The target is pig triokinase/FMN cyclase (TKFC).

Target sequence: KQMVRVLERVCTTLLGLEDQLNALDRAAGDGDCGTTHSRAARAIQGWLKESPPPASPAQLLSKLSLLLLEKMGGSSGALYGLFLTAAAQPLKAKTDLAAWSAAMDAGLEAMQKYGKAAPGDRTMLDSLWAAGQELQAWKSPGANLLPVLTKALLENAEAAAEATKNMEAGAGRASYISSARLDQPDPGAVAAAAILRAILE

Starting nanobody, numbered sequentially: EVQLVESGGGLVQPGGSLTLSCAASGRTFSDYALAWYRQAPGKKRELVAFIYSGGYTVYMDSVKGRFTISRDNAKNSVYLQMNSLRAEDTAVYYCAATEPYLGSGYDYWGQGTLVTVSS

Modelled complex:
């Protein structure tokens, strides 16, 4: 039930960002980043109407990966699918904070190795990487420090998304466009940061 | 003009094996993610297996351990080795290509090849 609320919040966030993400995408892409993320949100909503999500985090991330690969499509769907499949693996045995940090690290490593993206390439990875660095730096905070970690993680991810406005495109469609035209943040990075905020707020 | 053409479908007995091939033309797909989907009669199309340009693979749970997706970039082709086939594997199988490195990408689809698993 708590997970259903989180997933619905993510979906509502993405649907609300559709026009903004499409506008950002026109600078370096096809103008459909928002539409693609809304397609993902609608697929998740449809799935939740038909079945409860798995209680196991590993099963949940694996199911979401398959759903996004199947229904979202495009480069974003492939990258989220890769991240989620890899992130699910460390969560099979344990679900404590260390396991979630390992899940983040596994997802980021897979995106770099198999998605041909790196921090600084102006992609969704920039926001996720920043979040992962913050999570790794905090190790094992006590429960009363989790709100401080959450705030720092979200602020770091959002700052990294904004900073993509200054980056040359190193991966994706933007890599074929002159860097002089990329004065706006990357829409994938903005979407990833917004997803993290929807999950953690 | 981009084309994906599947081959290798047919009738096979339960427990048997079959290899599907998909040859792509009109564009080099070495940087694409490639996939097999299937659609059984009366059901929605579902993802079977997905392979990234670097070789990372994802499988639906019901086919893990029985099916293997692979790619041959020199031949611009993707394959699905299907072992231990079951009646529920009966479907039209489609090859697909998704461009994970270029924006939202373009999805290309083949016409499909029928696999029937029956005694």
């Amino acid at each position: 039930k708590q997970m259903v609320r989180v997933l619905e919040r993510v979906c509502t966030t993405l649907l609300g960002l559709e026009d903004q993400l499409n506008a950002l995408d026109r600078a370096a892409g096809d103008g459909d980043c928002g539409t693609t993320h809304s397609r993902a949100a609608r697929a998740i909503q449809g799935w939740l109407k038909e079945s409860p999500p798995p209680a196991s985090p590993a099963q949940l991330l694996s199911k979401l990966s398959l759903l996004l690969l199947e229904k979202m499509g495009g480069s974003s769907g492939a990258l989220y699918g890769l991240f989620l499949t890899a992130a699910a693996q460390p969560l099979k045995a344990k679900t404590d904070l260390a396991a979630w940090s390992a899940a983040m690290d596994a997802g980021l490593e897979a995106m770099q190795k198999y998605g041909k993206a790196a921090p600084g390439d102006r992609t969704m990875l920039d926001s996720l990487w920043a979040a992962g660095q913050e999570l790794q730096a905090w190790k094992s905070p006590g429960a009363n420090l989790l709100p401080v970690l959450t705030k720092a993680l979200l602020e770091n991810a959002e700052a990294a998304a904004e900073a993509t406005k200054n980056m040359e495109a190193g991966a994706g469609r933007a890599s074929y466009i002159s860097s002089a035209r990329l004065d706006q943040p990357d829409p994938g990075a903005v979407a990833a940061a917004a997803i993290l905020r929807a999950i953690l707020e | 003009e981009v084309q994906l053409v599947e081959s290798g479908g047919g009738l096979v007995q339960p427990g048997g094996s079959l290899t599907l091939s998909c040859a792509a033309s009109g564009r080099t797909f070495s940087d694409y993610a490639l996939a097999w989907y299937r659609q059984a009669p009366g059901k929605k199309r579902e993802l079977v297996a997905f392979i990234y340009s670097g070789g990372y693979t994802v499988y639906m749970d019901s086919v893990k351990g029985r099916f293997t997706i692979s790619r041959d970039n020199a031949k611009n082709s993707v394959y699905l080795q299907m072992n231990s086939l079951r009646a529920e594997d009966t479907a039209v199988y489609y090859c697909a290509a998704t461009e994970p490195y270029l924006g939202s990408g373009y999805d290309y689809w083949g016409q499909g090849t029928l696999v029937t698993v029956s005694s």

Every structure and binding effect here is computed rather than measured.

Would swapping the starting nanobody for the CDR3 variant P100Y improve predicted binding?

Result: No, it's a lateral change. Neither design settles into a reliable pose, so contacts offer no explanation. The start remains the baseline.

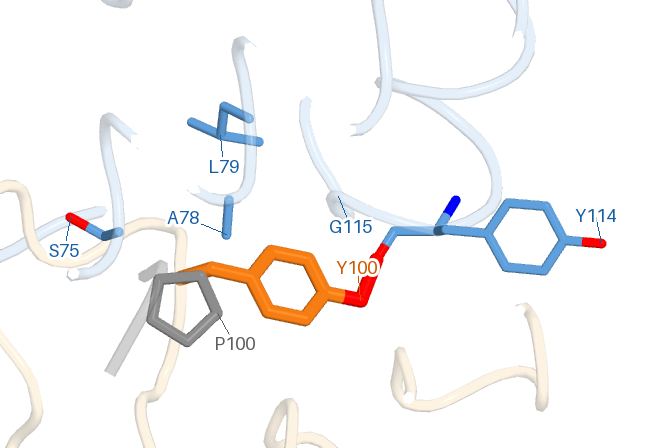
P100Y near target L79 and Y114, with the old side chain gray, the new one orange and target residues blue. Throughout, dashed lines are the polar contacts of just the one model drawn; a bond that most other predictions lack is treated as absent in the text.

What is the predicted binding consequence of Y108S, at the end of CDR3?

Result: Improvement. The binder now adopts a credible pose, although S108 makes no consistent contact with the target. The smaller side chain may help indirectly, through the loop's shape. This variant becomes the baseline.

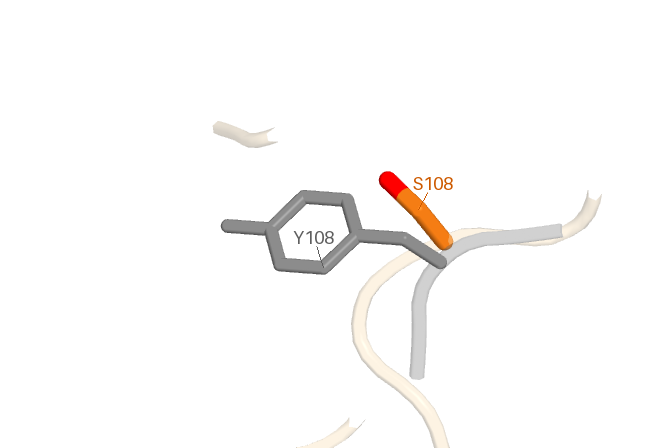
Y108S, with the old binder overlaid on the new pose and no target residue close enough to draw.

After R27F in CDR1 and Y101M in CDR3, is the binder expected to attach better?

Result: No, about as before. Phenylalanine gives up R27's hydrogen bond to target Y176. Methionine keeps Y101's packing against target K116 and A117, but trades a hydrogen bond to A117 for a backbone one to G172. With new packing elsewhere, gains and losses may cancel. Neither edit is kept.

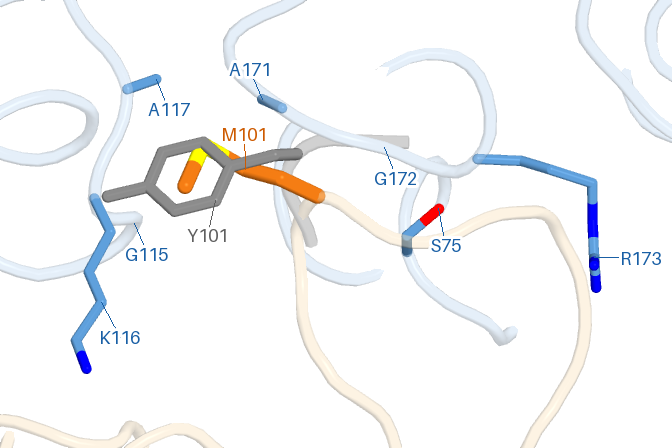
Y101M beside target K116, A117, A171 and G172.

Would a variant with M60A in the framework and Y101P in CDR3 improve predicted binding?

Result: No, a large setback. In the baseline, M60 rests against target L66, and Y101 lies along target G115 to A117. With both side chains shortened, no reliable pose emerges. Neither edit can be blamed alone, and both are dropped.

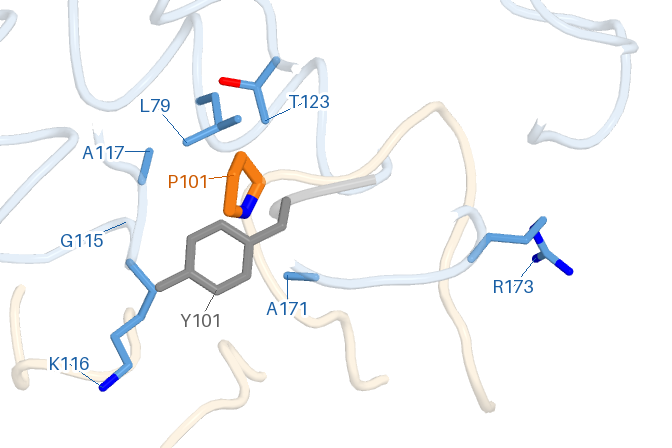
Y101P among target G115, K116, A117 and T123.

What verdict describes the modelled binding effect of P100Y, Y101P and G105S together in CDR3?

Result: None. Y100 reaches beyond proline's contact with target L79 to S75, A78, G115 and K116, and S105 hydrogen-bonds to target D32. However, P101 leaves tyrosine's patch for target T123, and backbone bonds to target K116 and S75 disappear. The trade looks even, and the baseline stands.

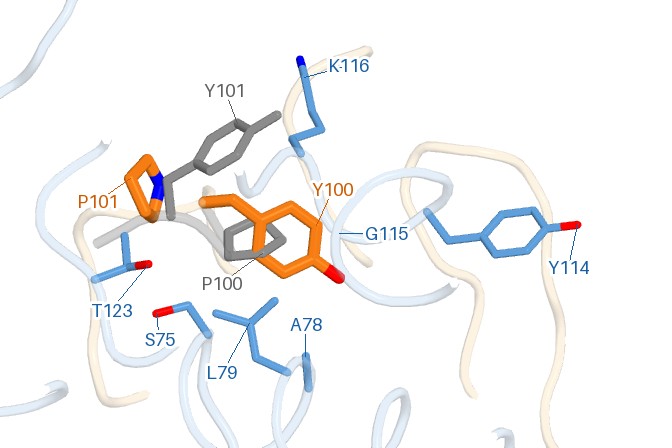
P100Y and Y101P with target L79, G115, K116 and T123.

After T98W in CDR3, is the binder predicted to attach better?

Result: No, it probably attaches less well. Threonine hydrogen-bonds to both the backbone and side chain of target S75. Bulky tryptophan has no hydroxyl and keeps only the packing against target G74, while binder S104 also loses its bond to S75. A small polar residue seems to fit better, and T98 stays.

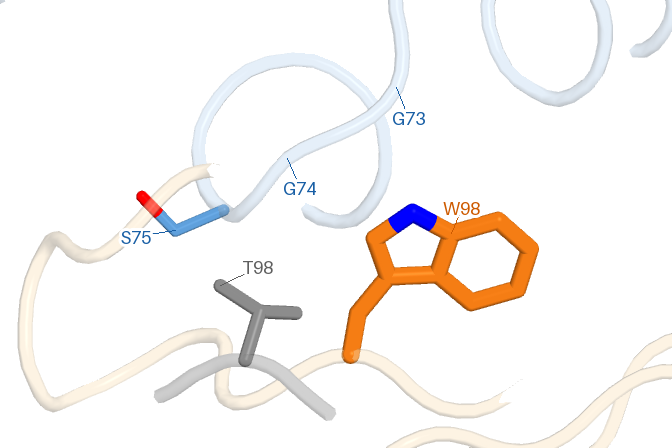
T98W against target G73, G74 and S75.

Would adding V58I in CDR2, plus E99G and P100Y in CDR3, improve predicted binding?

Result: Yes, an improvement. I58 meets target L69, as valine does. G99 loses glutamate's backbone bond to target S75, but binder Y101 picks one up. Y100 lies against target G115 and K116 and hydrogen-bonds to the backbone of Y114. Flexible glycine may help seat that ring, though no edit earns separate credit. All three enter the baseline.

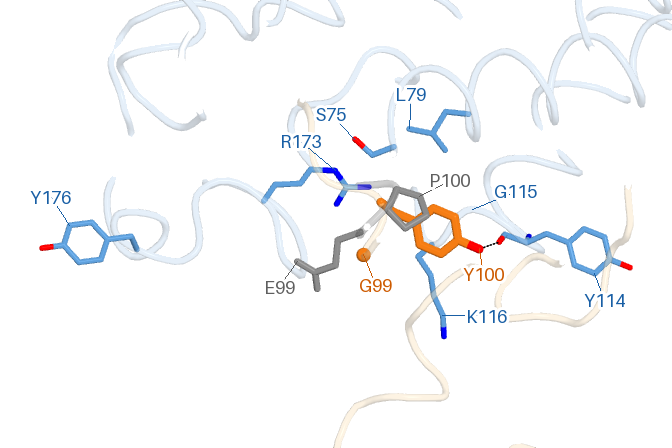
P100Y and E99G near target S75, Y114, G115 and K116.

What does S104D in CDR3 bring in predicted binding gain?

Result: None. Serine only grazes the target here. Aspartate forms a salt bridge with target R39 and backbone hydrogen bonds with D32 and T36, but also sits near D32's negative charge. Repulsion and lost packing elsewhere may offset the gains, and S104 stays.

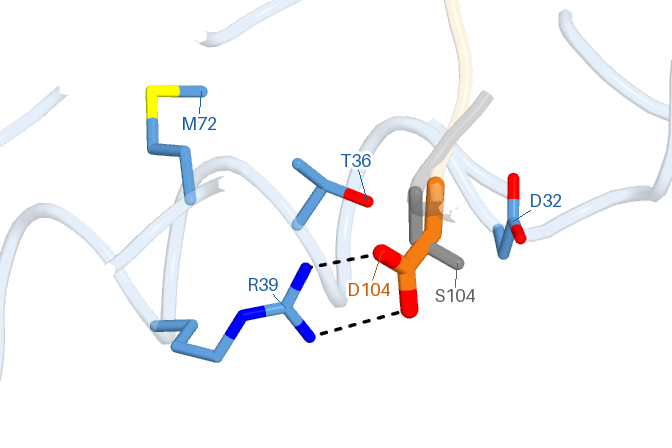
S104D with target D32, T36 and R39.

After R27F alone, is the binder expected to attach better?

Result: No, it attaches far less well. The variant has no dependable pose and is discarded. R27 has no stable target contact in this baseline, so contacts don't explain the drop. The same edit is tolerated alongside Y101M in an earlier baseline, suggesting that context matters.

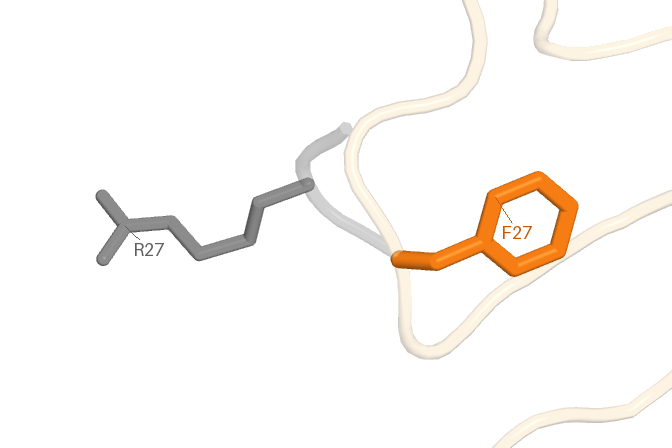
R27F, with the old binder overlaid on the new pose and no target residue within drawing range.

Would trading the baseline for the CDR3 variant L102S improve computed binding?

Result: No, it's a sideways move. Leucine's packing against target G188 gives way to a backbone hydrogen bond with target S75. Packing elsewhere is both gained and lost, apparently in balance, and the baseline is unchanged.

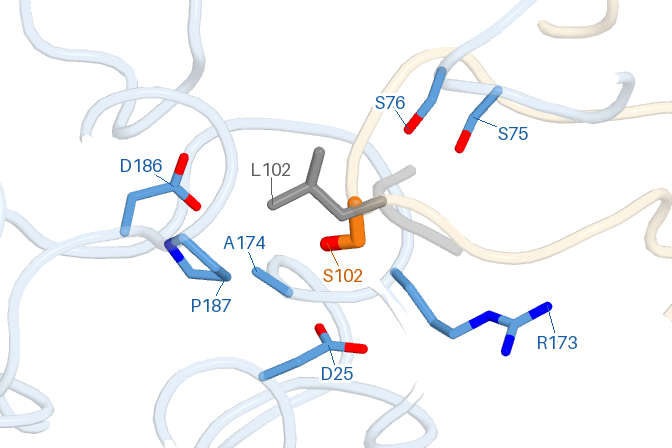
L102S near target S75, R173 and D186.

What is the predicted consequence of pairing L102S with G105S?

Result: Improvement. Both serines only brush the target, S102 at S75 and D186, and S105 at D32 and G74. The notable gain is a salt bridge from binder D107 to target R173, perhaps because the loop settles differently. Since L102S alone is neutral, G105S appears to matter, by itself or in partnership. Both join the baseline.

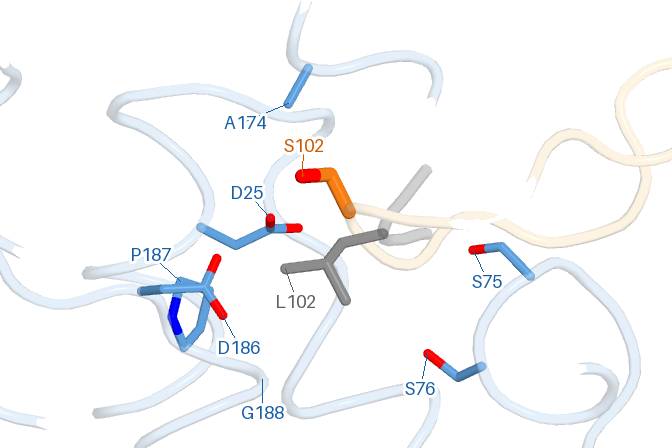
L102S beside target S75, D186 and G188.

After K44Q in the framework and Y101P in CDR3, is the binder predicted to attach better?

Result: No, it attaches slightly less well. Q44 skims target K71, where lysine has no lasting contact. Proline replaces tyrosine's light touches with packing against target L79, T123 and A171, and its neighbours gain hydrogen bonds. These added contacts don't explain the dip. Neither edit is retained.

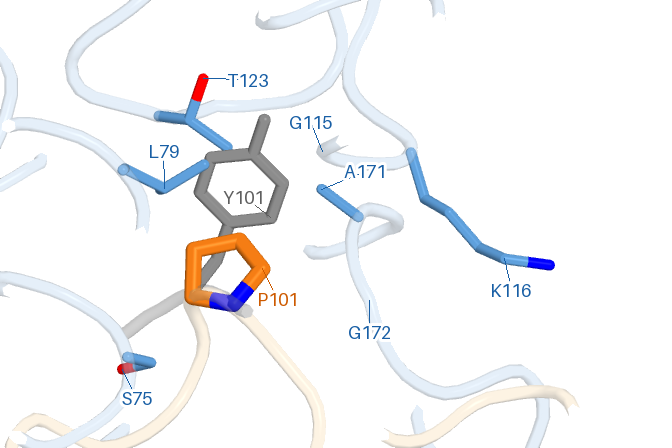
Y101P with target L79, T123 and A171.

Would swapping the baseline for the single Y101P variant improve predicted binding?

Result: No, a setback. Proline presses against target S75 and L79, but binder Y100 loses its bond to target Y114, and D107 loses its salt bridge to target R173. In this baseline, proline's rigid backbone may displace useful neighbours. Y101 stays.

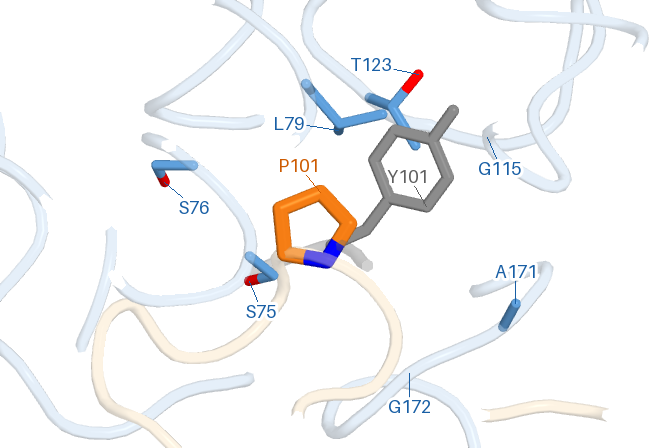
Y101P next to target S75 and L79.

What verdict captures the modelled binding effect of K44Q with the reversion S108Y?

Result: None. Q44 again grazes target K71, and neither residue at position 108 engages the target consistently. New contacts elsewhere bring no net benefit, and the baseline stands. Serine's early advantage may depend on the surrounding loop.

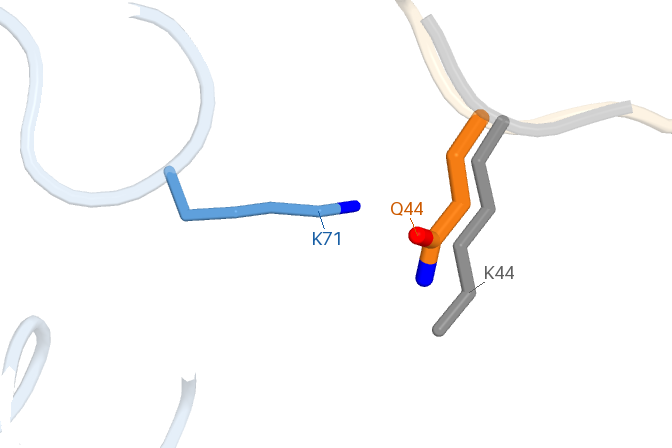
K44Q beside target K71.

The best design carries V58I, E99G, P100Y, L102S, G105S and Y108S. It is predicted to bind far better than the start, with moderate confidence in the interface.

Final sequence: EVQLVESGGGLVQPGGSLTLSCAASGRTFSDYALAWYRQAPGKKRELVAFIYSGGYTIYMDSVKGRFTISRDNAKNSVYLQMNSLRAEDTAVYYCAATGYYSGSSYDSWGQGTLVTVSS

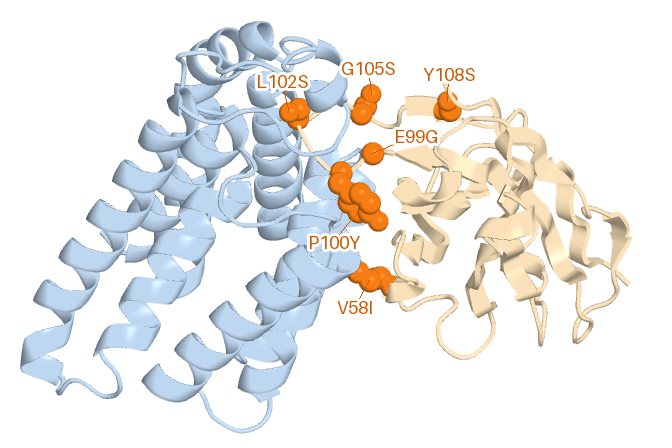
The final complex, with the target pale blue, the binder pale orange and side chains that differ from the start as orange spheres.

So what does TKFC want from a binder? The predictions favor a design with aromatic and hydrophobic side chains against its helices. Binder L47, F50, I58 and M60 cover the patch around target L66, L69 and E70, while Y52 and Y56 meet target L82. Most of these roles rest on modelled contacts alone.

In CDR3, the predictions favor small polar residues beside target S75, where T98 and the backbone of S104 form hydrogen bonds. Y106 covers target G73 and G74, Y100 reaches target Y114 to K116, and the serines at 102 and 105 help as a pair. Acidic side chains complete the interface, with binder D31 meeting target K116 and D107 meeting target R173.

The predictions argue against proline at 101, which never appears in an improved variant, against R27F on its own, and probably against bulk at 98. Extra contacts alone are no promise of better predicted binding, so each edit needs judging alongside its neighbours.